The target is an HNH endonuclease from Actinomycetes, possibly just one domain of it: MNKRFCCESCQVCFNQELRRARKRGLPSQRINRAEVFARDNYTCHICLKSIEDKPVVDHLIPLALKDSPGHVWENVAAAHAYCNGSKGARVRPEDYDLYIRLSLGGSVCA

The starting binder is a 113-residue nanobody: QVQLVESGGGLVQPGRSLRLSCAASGYSSGFPLAAWYRQAPGKQRELVASIFEGGIAGYADSVKGRFTISRDNGKNTVYLQMNSLKPEDTAVYYCNVNRSNYWGQGTQVTVSS

Predicted starting complex, target first:
Amino acid sequence: MNKRFCCESCQVCFNQELRRARKRGLPSQRINRAEVFARDNYTCHICLKSIEDKPVVDHLIPLALKDSPGHVWENVAAAHAYCNGSKGARVRPEDYDLYIRLSLGGSVCA
Amino acid sequence: QVQLVESGGGLVQPGRSLRLSCAASGYSSGFPLAAWYRQAPGKQRELVASIFEGGIAGYADSVKGRFTISRDNGKNTVYLQMNSLKPEDTAVYYCNVNRSNYWGQGTQVTVSS
Repeated sequence: MNKRFCCESCQVCFNQELRRARKRGLPSQRINRAEVFARDNYTCHICLKSIEDKPVVDHLIPLALKDSPGHVWENVAAAHAYCNGSKGARVRPEDYDLYIRLSLGGSVCA
Repeated sequence: QVQLVESGGGLVQPGRSLRLSCAASGYSSGFPLAAWYRQAPGKQRELVASIFEGGIAGYADSVKGRFTISRDNGKNTVYLQMNSLKPEDTAVYYCNVNRSNYWGQGTQVTVSS
């Protein structure tokens, strides 16, 4: 069987989040998944440990919440799939702090 | 229609204080996120402080400990208390809510001896 193409499909699936933000009237930007992972040096923002395989992009403040900044560069960060699933649709004080820190030119670890 | 009106700027000596106000209209239920930006001549607009509806706030390193962002949700108003002003704080200050594309005219703050 031929090897399945994943990379563009992963970005295509992620582009659905742009549509979700627009439908909610939230701010939205085109965001490349790989650029998020590179910005974060493949560090999970939830557990602060390296992601060795199959990172996901998490919204710090989920799009479903009334105070979400939207689908914007400063509201997305790299995460383990497990950590993202465990966090769910909840938002932690650390997520608000990270949003502000990224907005000010900071990083996940500092 | 959303509108933002900044006020409270002026000319002050170093070490003095100013309080900026931002009146936001066109919001029926408030605004979850508010921020102050500033733009000095020849520079890009930069984020100074942000505050979420629940009160969590953050500040640029250059103003931390001197500036305080606050909000009055009952009046749809955002404030920036600026203490210990320095010449480097000279800029036009703009507020923004919900990361909108709407910008007011801003309010000029000039810190000069």

The site combines a helical face of the target (Tyr96, Tyr99, Ile100, Ser103, Leu104) with loops carrying Pro27, Lys66, Asp67, Pro69, Val72 and Glu74. The nanobody meets it with all three CDRs and framework Leu47. Numbering is sequential along each chain, not an antibody scheme. Below, mutated residues are always the nanobody's and their contact partners the target's, and the parent is the best design so far.

All structures and mutation effects here are computed predictions, not measurements.

## Variant 1: positions 32 and 52

Pro32 goes to Ile and Phe52 to Asn. The CDR1 proline rests against Lys66 and Asp67, while the CDR2 phenylalanine lies among Pro69, Tyr96, Tyr99 and Ile100. Predicted affinity falls, and no reliable binding mode emerges. A small polar amide is probably a poor substitute for a ring in such hydrophobic surroundings, though Ile32 may contribute.

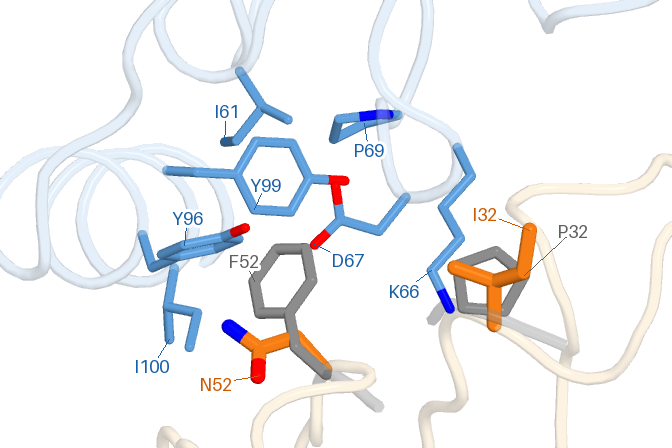
Phe52 to Asn and Pro32 to Ile, overlaid on the parent's pose near target Asp67 and Tyr96, with old side chains gray, new ones orange and target residues blue. These views use one predicted model apiece and draw its polar contacts as dashes; a bond that most other predictions lack is treated as absent in the text.

## Variant 2: positions 32, 56 and 98

This variant changes Pro32 to Tyr, Ile56 to Leu and Asn98 to Tyr. Pro32 adjoins Lys66 and Asp67, Ile56 in CDR2 leans on Tyr96, and Asn98 in CDR3 grazes Pro27. The combination is expected to hurt, and the complex becomes uncertain. Two new aromatic rings may crowd the target's loops.

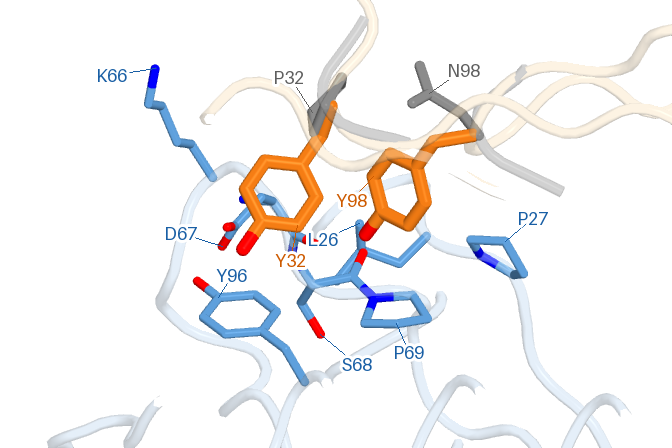
Pro32 to Tyr and Asn98 to Tyr, overlaid on the parent's pose near target Pro27 and Asp67.

## Variant 3: positions 53 and 99

Glu53 becomes Tyr and Arg99 becomes Val. Glu53 in CDR2 forms a salt bridge with Lys66. Arg99 in CDR3 forms one with Glu74, hydrogen bonds to target Tyr99 and lies against Pro27 and Val72. Predicted binding is weaker, with no dependable pose. Neither replacement is charged, so losing the ion pairs is a plausible cause.

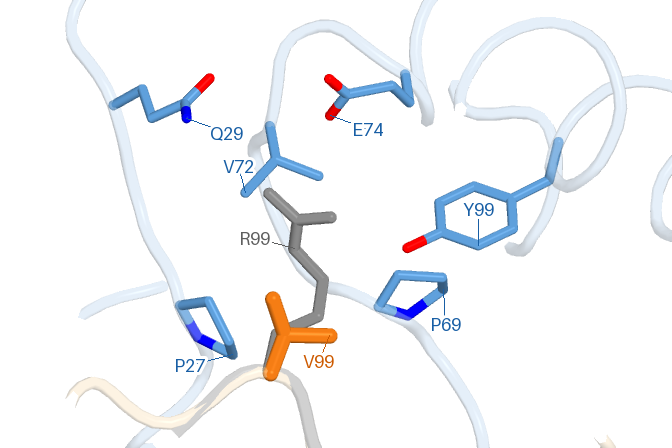
Arg99 to Val, overlaid on the parent's pose near target Glu74 and Tyr99.

## Variant 4: positions 33 and 50

The mutations are Leu33 to Lys and Ser50 to Glu. Leu33 in CDR1 sits against Pro69 and Tyr99, and Ser50 in CDR2 just reaches Ile100. The pair is predicted to be deleterious, leaving the docking unresolved. Both put charges beside nonpolar surface, where shedding water is likely to be costly.

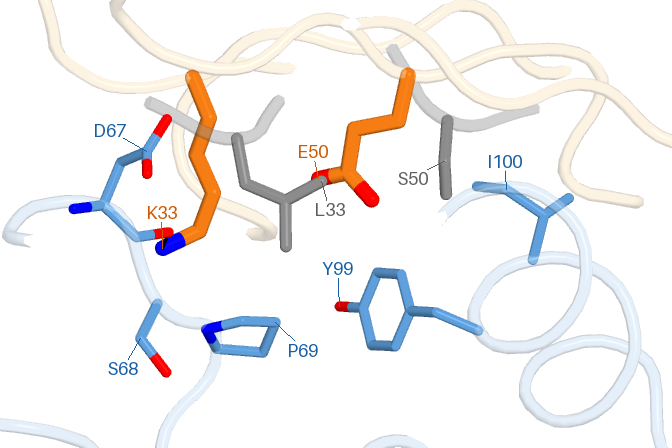
Leu33 to Lys and Ser50 to Glu, with target Pro69, Tyr99 and Ile100.

## Variant 5: positions 52 and 53

Phe52 changes to Lys and Glu53 to Ser, replacing the ring beside Tyr96 and Ile100 and the partner of Lys66. Predicted affinity drops, and the nanobody cannot be placed with confidence. Lysine presumably covers the hydrophobic patch poorly, and serine cannot form a salt bridge.

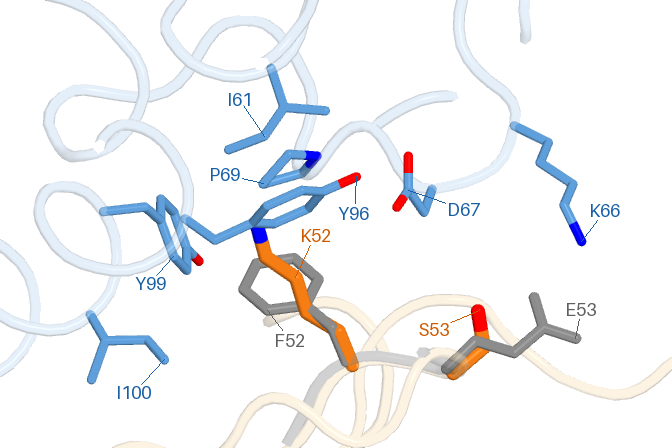
Phe52 to Lys and Glu53 to Ser, overlaid on the parent's pose near target Lys66 and Tyr96.

## Variant 6: positions 53, 59 and 99

Here Glu53 goes to Asp, Tyr59 to Arg and Arg99 to Met. Glu53 and Arg99 pair with Lys66 and Glu74 respectively, and Tyr59 in CDR2 brushes Leu104. These changes are expected to hurt, and no convincing complex forms in the prediction. Methionine keeps much of arginine's length but lacks its charge and hydrogen bond donors, which may be the main loss.

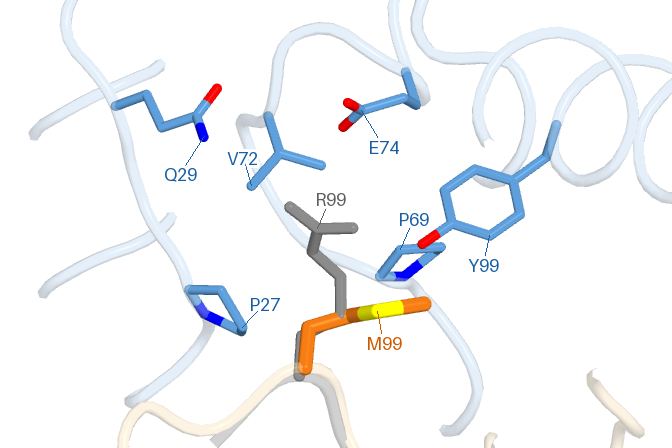
Arg99 to Met, overlaid on the parent's pose near target Val72, Glu74 and Tyr99.

## Variant 7: positions 50 and 59

Ser50 becomes Val and Tyr59 becomes Leu. The old residues make only glancing contact, with Ile100 and Leu104 respectively. Predicted affinity rises sharply, and this variant becomes the parent. Val50 now packs against Ile100, while Leu59 stays at the edge of Leu104. Trading a hydroxyl for nonpolar bulk beside an isoleucine is a reasonable explanation, although the two mutations are not separated.

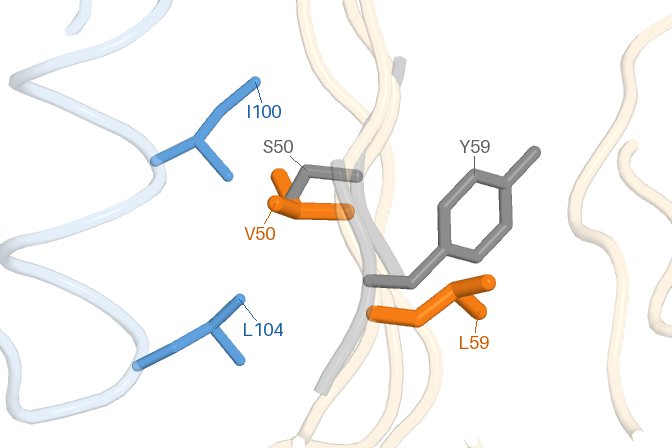
Ser50 to Val and Tyr59 to Leu, with target Ile100 and Leu104.

## Variant 8: positions 59 and 99

Leu59, on the fringe of Leu104, goes to Ile, and Arg99, the partner of Glu74 and target Tyr99, goes to Ser. Predicted binding is much weaker. Ile59 touches as lightly as leucine, and Leu33 gains contact with Pro69, but Ser99 only skims Pro27 and Tyr99. The vanished salt bridge, hydrogen bond and packing make position 99 the likelier cause.

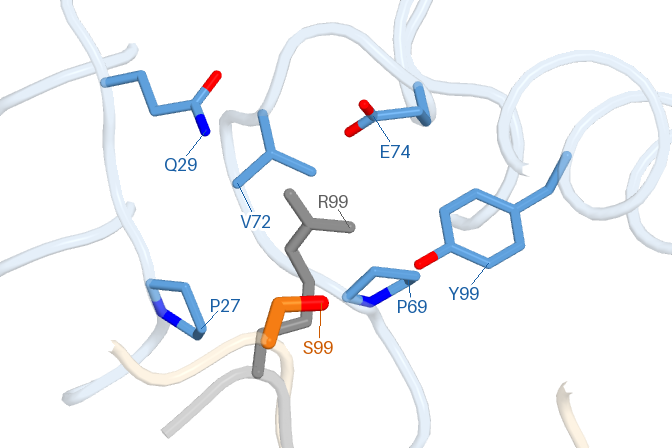
Arg99 to Ser, with target Pro27, Val72, Glu74 and Tyr99.

## Variant 9: positions 58 and 99

Gly58 changes to Asn and Arg99 to Gln. The CDR2 glycine lies just within reach of Ile100 and Leu104, and the arginine pairs with Glu74. The result is predicted to be strongly deleterious, without a trustworthy pose. Glutamine can donate hydrogen bonds but is shorter and neutral, and Asn58 may also crowd the helix.

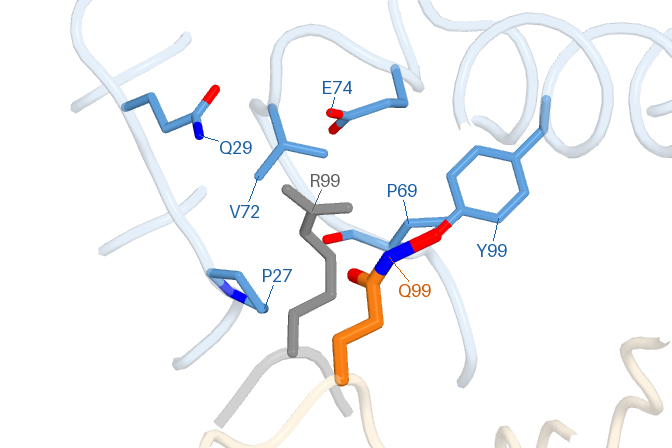
Arg99 to Gln, with target Pro27, Glu74 and Tyr99.

## Variant 10: positions 32 and 58

The mutations are Pro32 to Gly, next to Asp67, and Gly58 to His, close to Ile100 and Leu104. Predicted affinity falls steeply, and the binding mode is unclear. Histidine may not fit where glycine approaches the helix, or Gly32 may give up useful contact with Asp67.

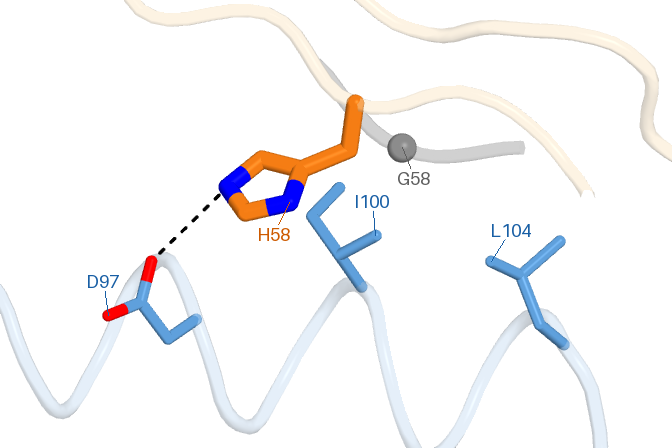
Gly58 to His, with target Asp97, Ile100 and Leu104.

## Variant 11: positions 50 and 52

Val50 becomes Arg and Phe52 becomes Tyr. Val50 rests on Ile100, and in this parent Phe52 touches Ile61, Pro69, Tyr96, Tyr99 and Ile100. The pair is expected to hurt badly, and no reliable complex is found. A long, charged side chain against Ile100 seems the bigger disruption, so this says little about tyrosine alone.

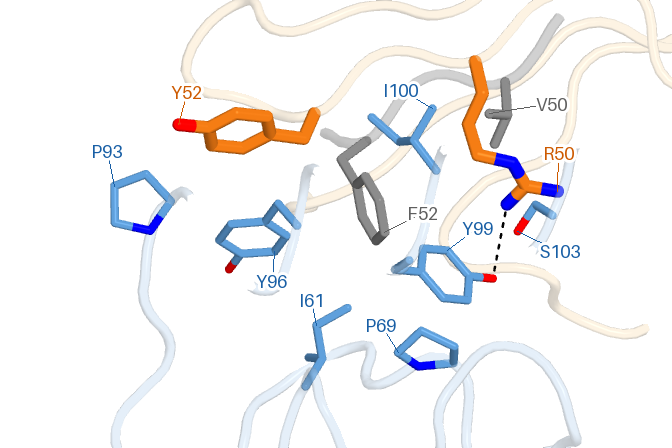
Phe52 to Tyr and Val50 to Arg, with target Ile61, Tyr96, Tyr99 and Ile100.

## Variant 12: positions 56 and 57

Ile56, which leans on Tyr96, goes to Ser, and its CDR2 neighbor Ala57, which grazes Ile100, goes to Leu. Predicted binding is stronger, so both mutations carry forward. Ser56 still contacts Tyr96, and Leu57 remains marginal. Elsewhere, Leu33 and Arg99 gain contact with Pro69. The nanobody may seat a little differently, but the mutated residues' own contacts do not explain the gain.

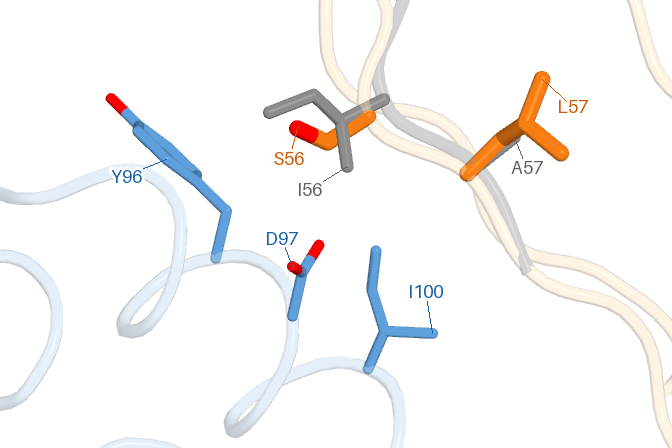
Ile56 to Ser and Ala57 to Leu, with target Tyr96, Asp97 and Ile100.

## Variant 13: positions 32, 50 and 56

Pro32 changes to Leu, Val50 to Ser and Ser56 to Ile. The outgoing residues contact Asp67, Ile100 and Tyr96 respectively. Predicted affinity drops a long way, and the pose becomes uncertain. Two mutations undo parts of earlier gains, which could account for the loss without any fault in Leu32.

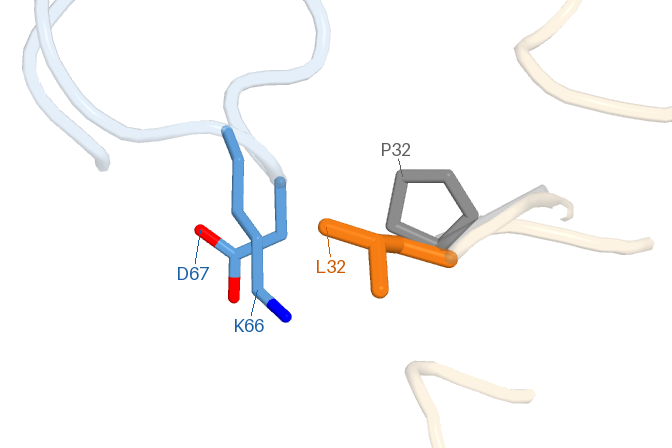
Pro32 to Leu, overlaid on the parent's pose near target Lys66 and Asp67.

## Variant 14: positions 57, 98 and 99

This variant takes Leu57 to Ala, Asn98 to Gly and Arg99 to Thr. Leu57 and Asn98 lightly touch Ile100 and Pro27, while Arg99 runs past Pro27, Pro69 and Val72 to bond with Glu74 and Tyr99. The set is predicted to be highly deleterious, with docking unresolved. Short, neutral threonine probably cannot replace that network, and glycine may loosen CDR3.

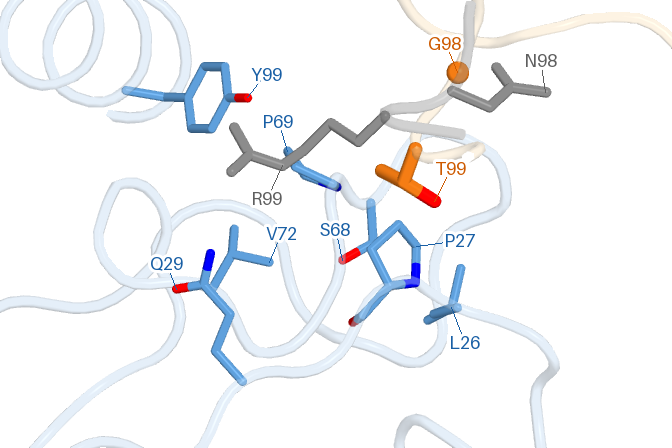
Arg99 to Thr and Asn98 to Gly, overlaid on the parent's pose near target Pro27, Val72 and Tyr99.

## Variant 15: positions 56 and 59

Ser56, against Tyr96, returns to Ile, and Leu59, near Leu104, returns to Tyr. Predicted binding is far weaker, with no dependable pose. Val50 is still present, so it evidently cannot secure the interface in this background. At least one of the reverted positions matters, though the parent's modest contacts there do not show why.

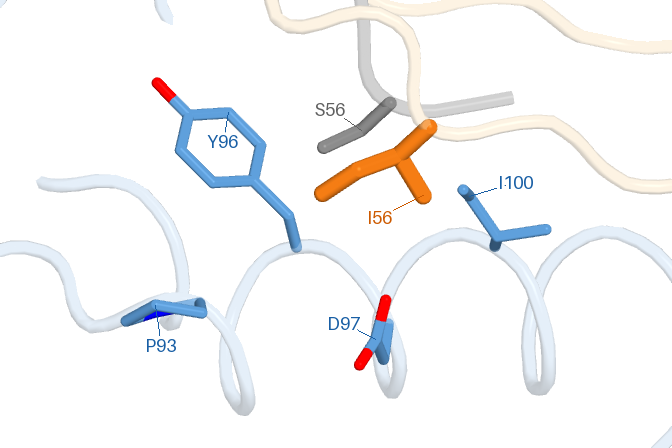
Ser56 to Ile, with target Pro93, Tyr96, Asp97 and Ile100.

## Variant 16: positions 33, 57 and 99

Leu33 becomes Phe, Leu57 becomes Pro and Arg99 becomes Ser. Leu33 lies on Pro69 and Tyr99, Leu57 brushes Ile100, and Arg99 pairs with Glu74. The trio is expected to hurt greatly, and the complex is poorly defined. Serine again removes the charge at 99, while phenylalanine could crowd the site and proline could distort CDR2.

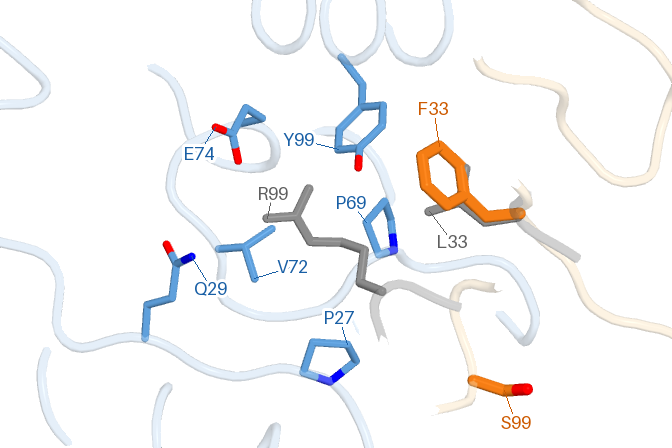
Arg99 to Ser and Leu33 to Phe, with target Pro69, Glu74 and Tyr99.

## Variant 17: positions 52, 57 and 99

Phe52 goes to Leu, Leu57 to Met and Arg99 to Ile. Phe52 sits among Pro69, Tyr96, Tyr99 and Ile100, Leu57 skims Ile100, and Arg99 bonds to Glu74 and Tyr99. Predicted affinity falls heavily. The nanobody docks differently, with Leu52 on Asp67 and Tyr96, Met57 just reaching Tyr96, and Ile99 on Tyr99, Ser103 and Leu104. These new contacts apparently do not make up for the lost ring and salt bridge.

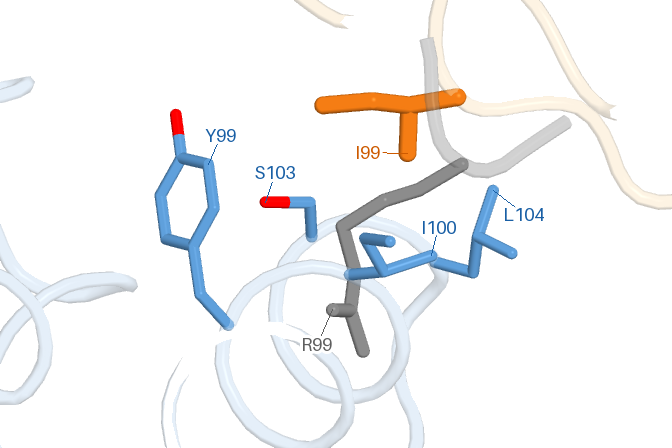
Arg99 to Ile, with the parent overlaid on the variant's pose near target Tyr99, Ile100, Ser103 and Leu104.

## Variant 18: positions 32, 57 and 59

Pro32 changes to Leu, Leu57 to Ala and Leu59 to Glu. Pro32 rests on Asp67, and the leucines graze Ile100 and Leu104 respectively. The combination is predicted to be beneficial, and all three mutations are kept.

Leu32 packs against Asp67 and adds a backbone hydrogen bond to it, while Ala57 and Glu59 stay peripheral. Nanobody Asn98 also gains packing and a hydrogen bond with Asp67. Phe52 trades Pro69 for Ile61, and Ser56 leaves Tyr96. Unlike proline, leucine has a backbone NH to donate, which may explain the new bond. Leu32 is also in variant 13, however, so any benefit seems to depend on the surrounding sequence.

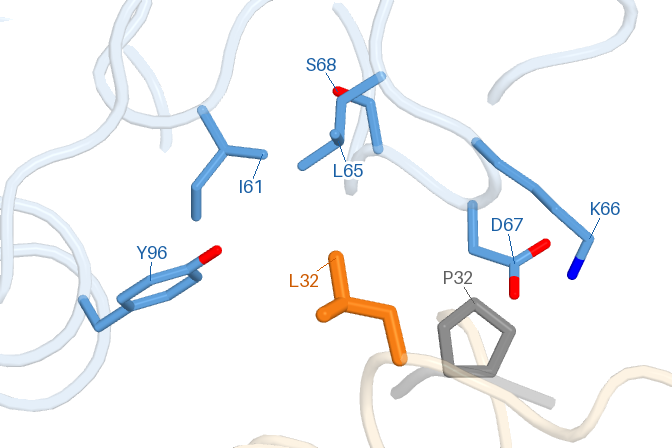
Pro32 to Leu, with target Leu65, Lys66, Asp67 and Ser68.

## The resulting design

Variant 18 is the best overall, with a confidently modelled interface and much stronger predicted binding than the start. Its net mutations are Pro32 to Leu, Ser50 to Val, Ile56 to Ser and Tyr59 to Glu.

Its sequence is: QVQLVESGGGLVQPGRSLRLSCAASGYSSGFLLAAWYRQAPGKQRELVAVIFEGGSAGEADSVKGRFTISRDNGKNTVYLQMNSLKPEDTAVYYCNVNRSNYWGQGTQVTVSS

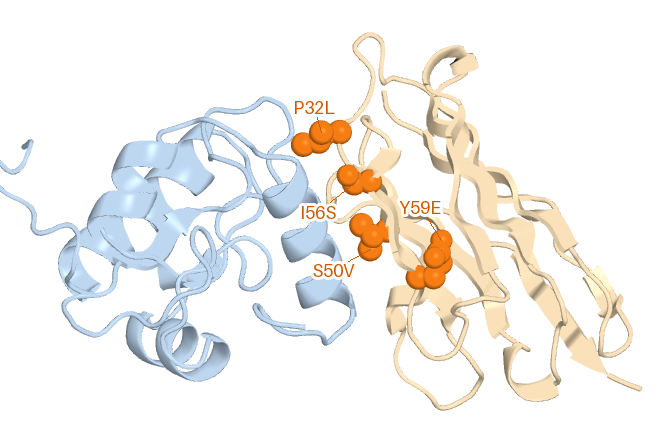
The whole final complex, with the target pale blue, the nanobody pale orange and side chains that differ from the start as orange spheres.

## What this target wants

On the target's helical face, the predictions favor hydrophobic side chains: Phe52 against Tyr96, Tyr99, Ile100 and nearby Ile61, Val50 on Ile100, Leu33 on Tyr99 and nearby Pro69, and Leu47, never varied, on Ser103 and Leu104.

At the target's loops, they favor polar bonds. Nanobody Arg99 supplies both reach and a positive charge for Glu74, and every variant replacing it is predicted to bind more weakly. Asp67 is engaged by the backbone of Leu32 and by Asn98. The starting salt bridge from Glu53 to Lys66 is absent from the final interface, so its value is less clear.

At the nanobody's rim, the predictions favor Ser56 and accept Ala or Leu at 57 and Leu or Glu at 59. They argue against replacing Arg99 or Phe52, putting charges at 33, 50 or 52, and enlarging Gly58. Since every variant combines mutations, these single-position preferences remain inferences.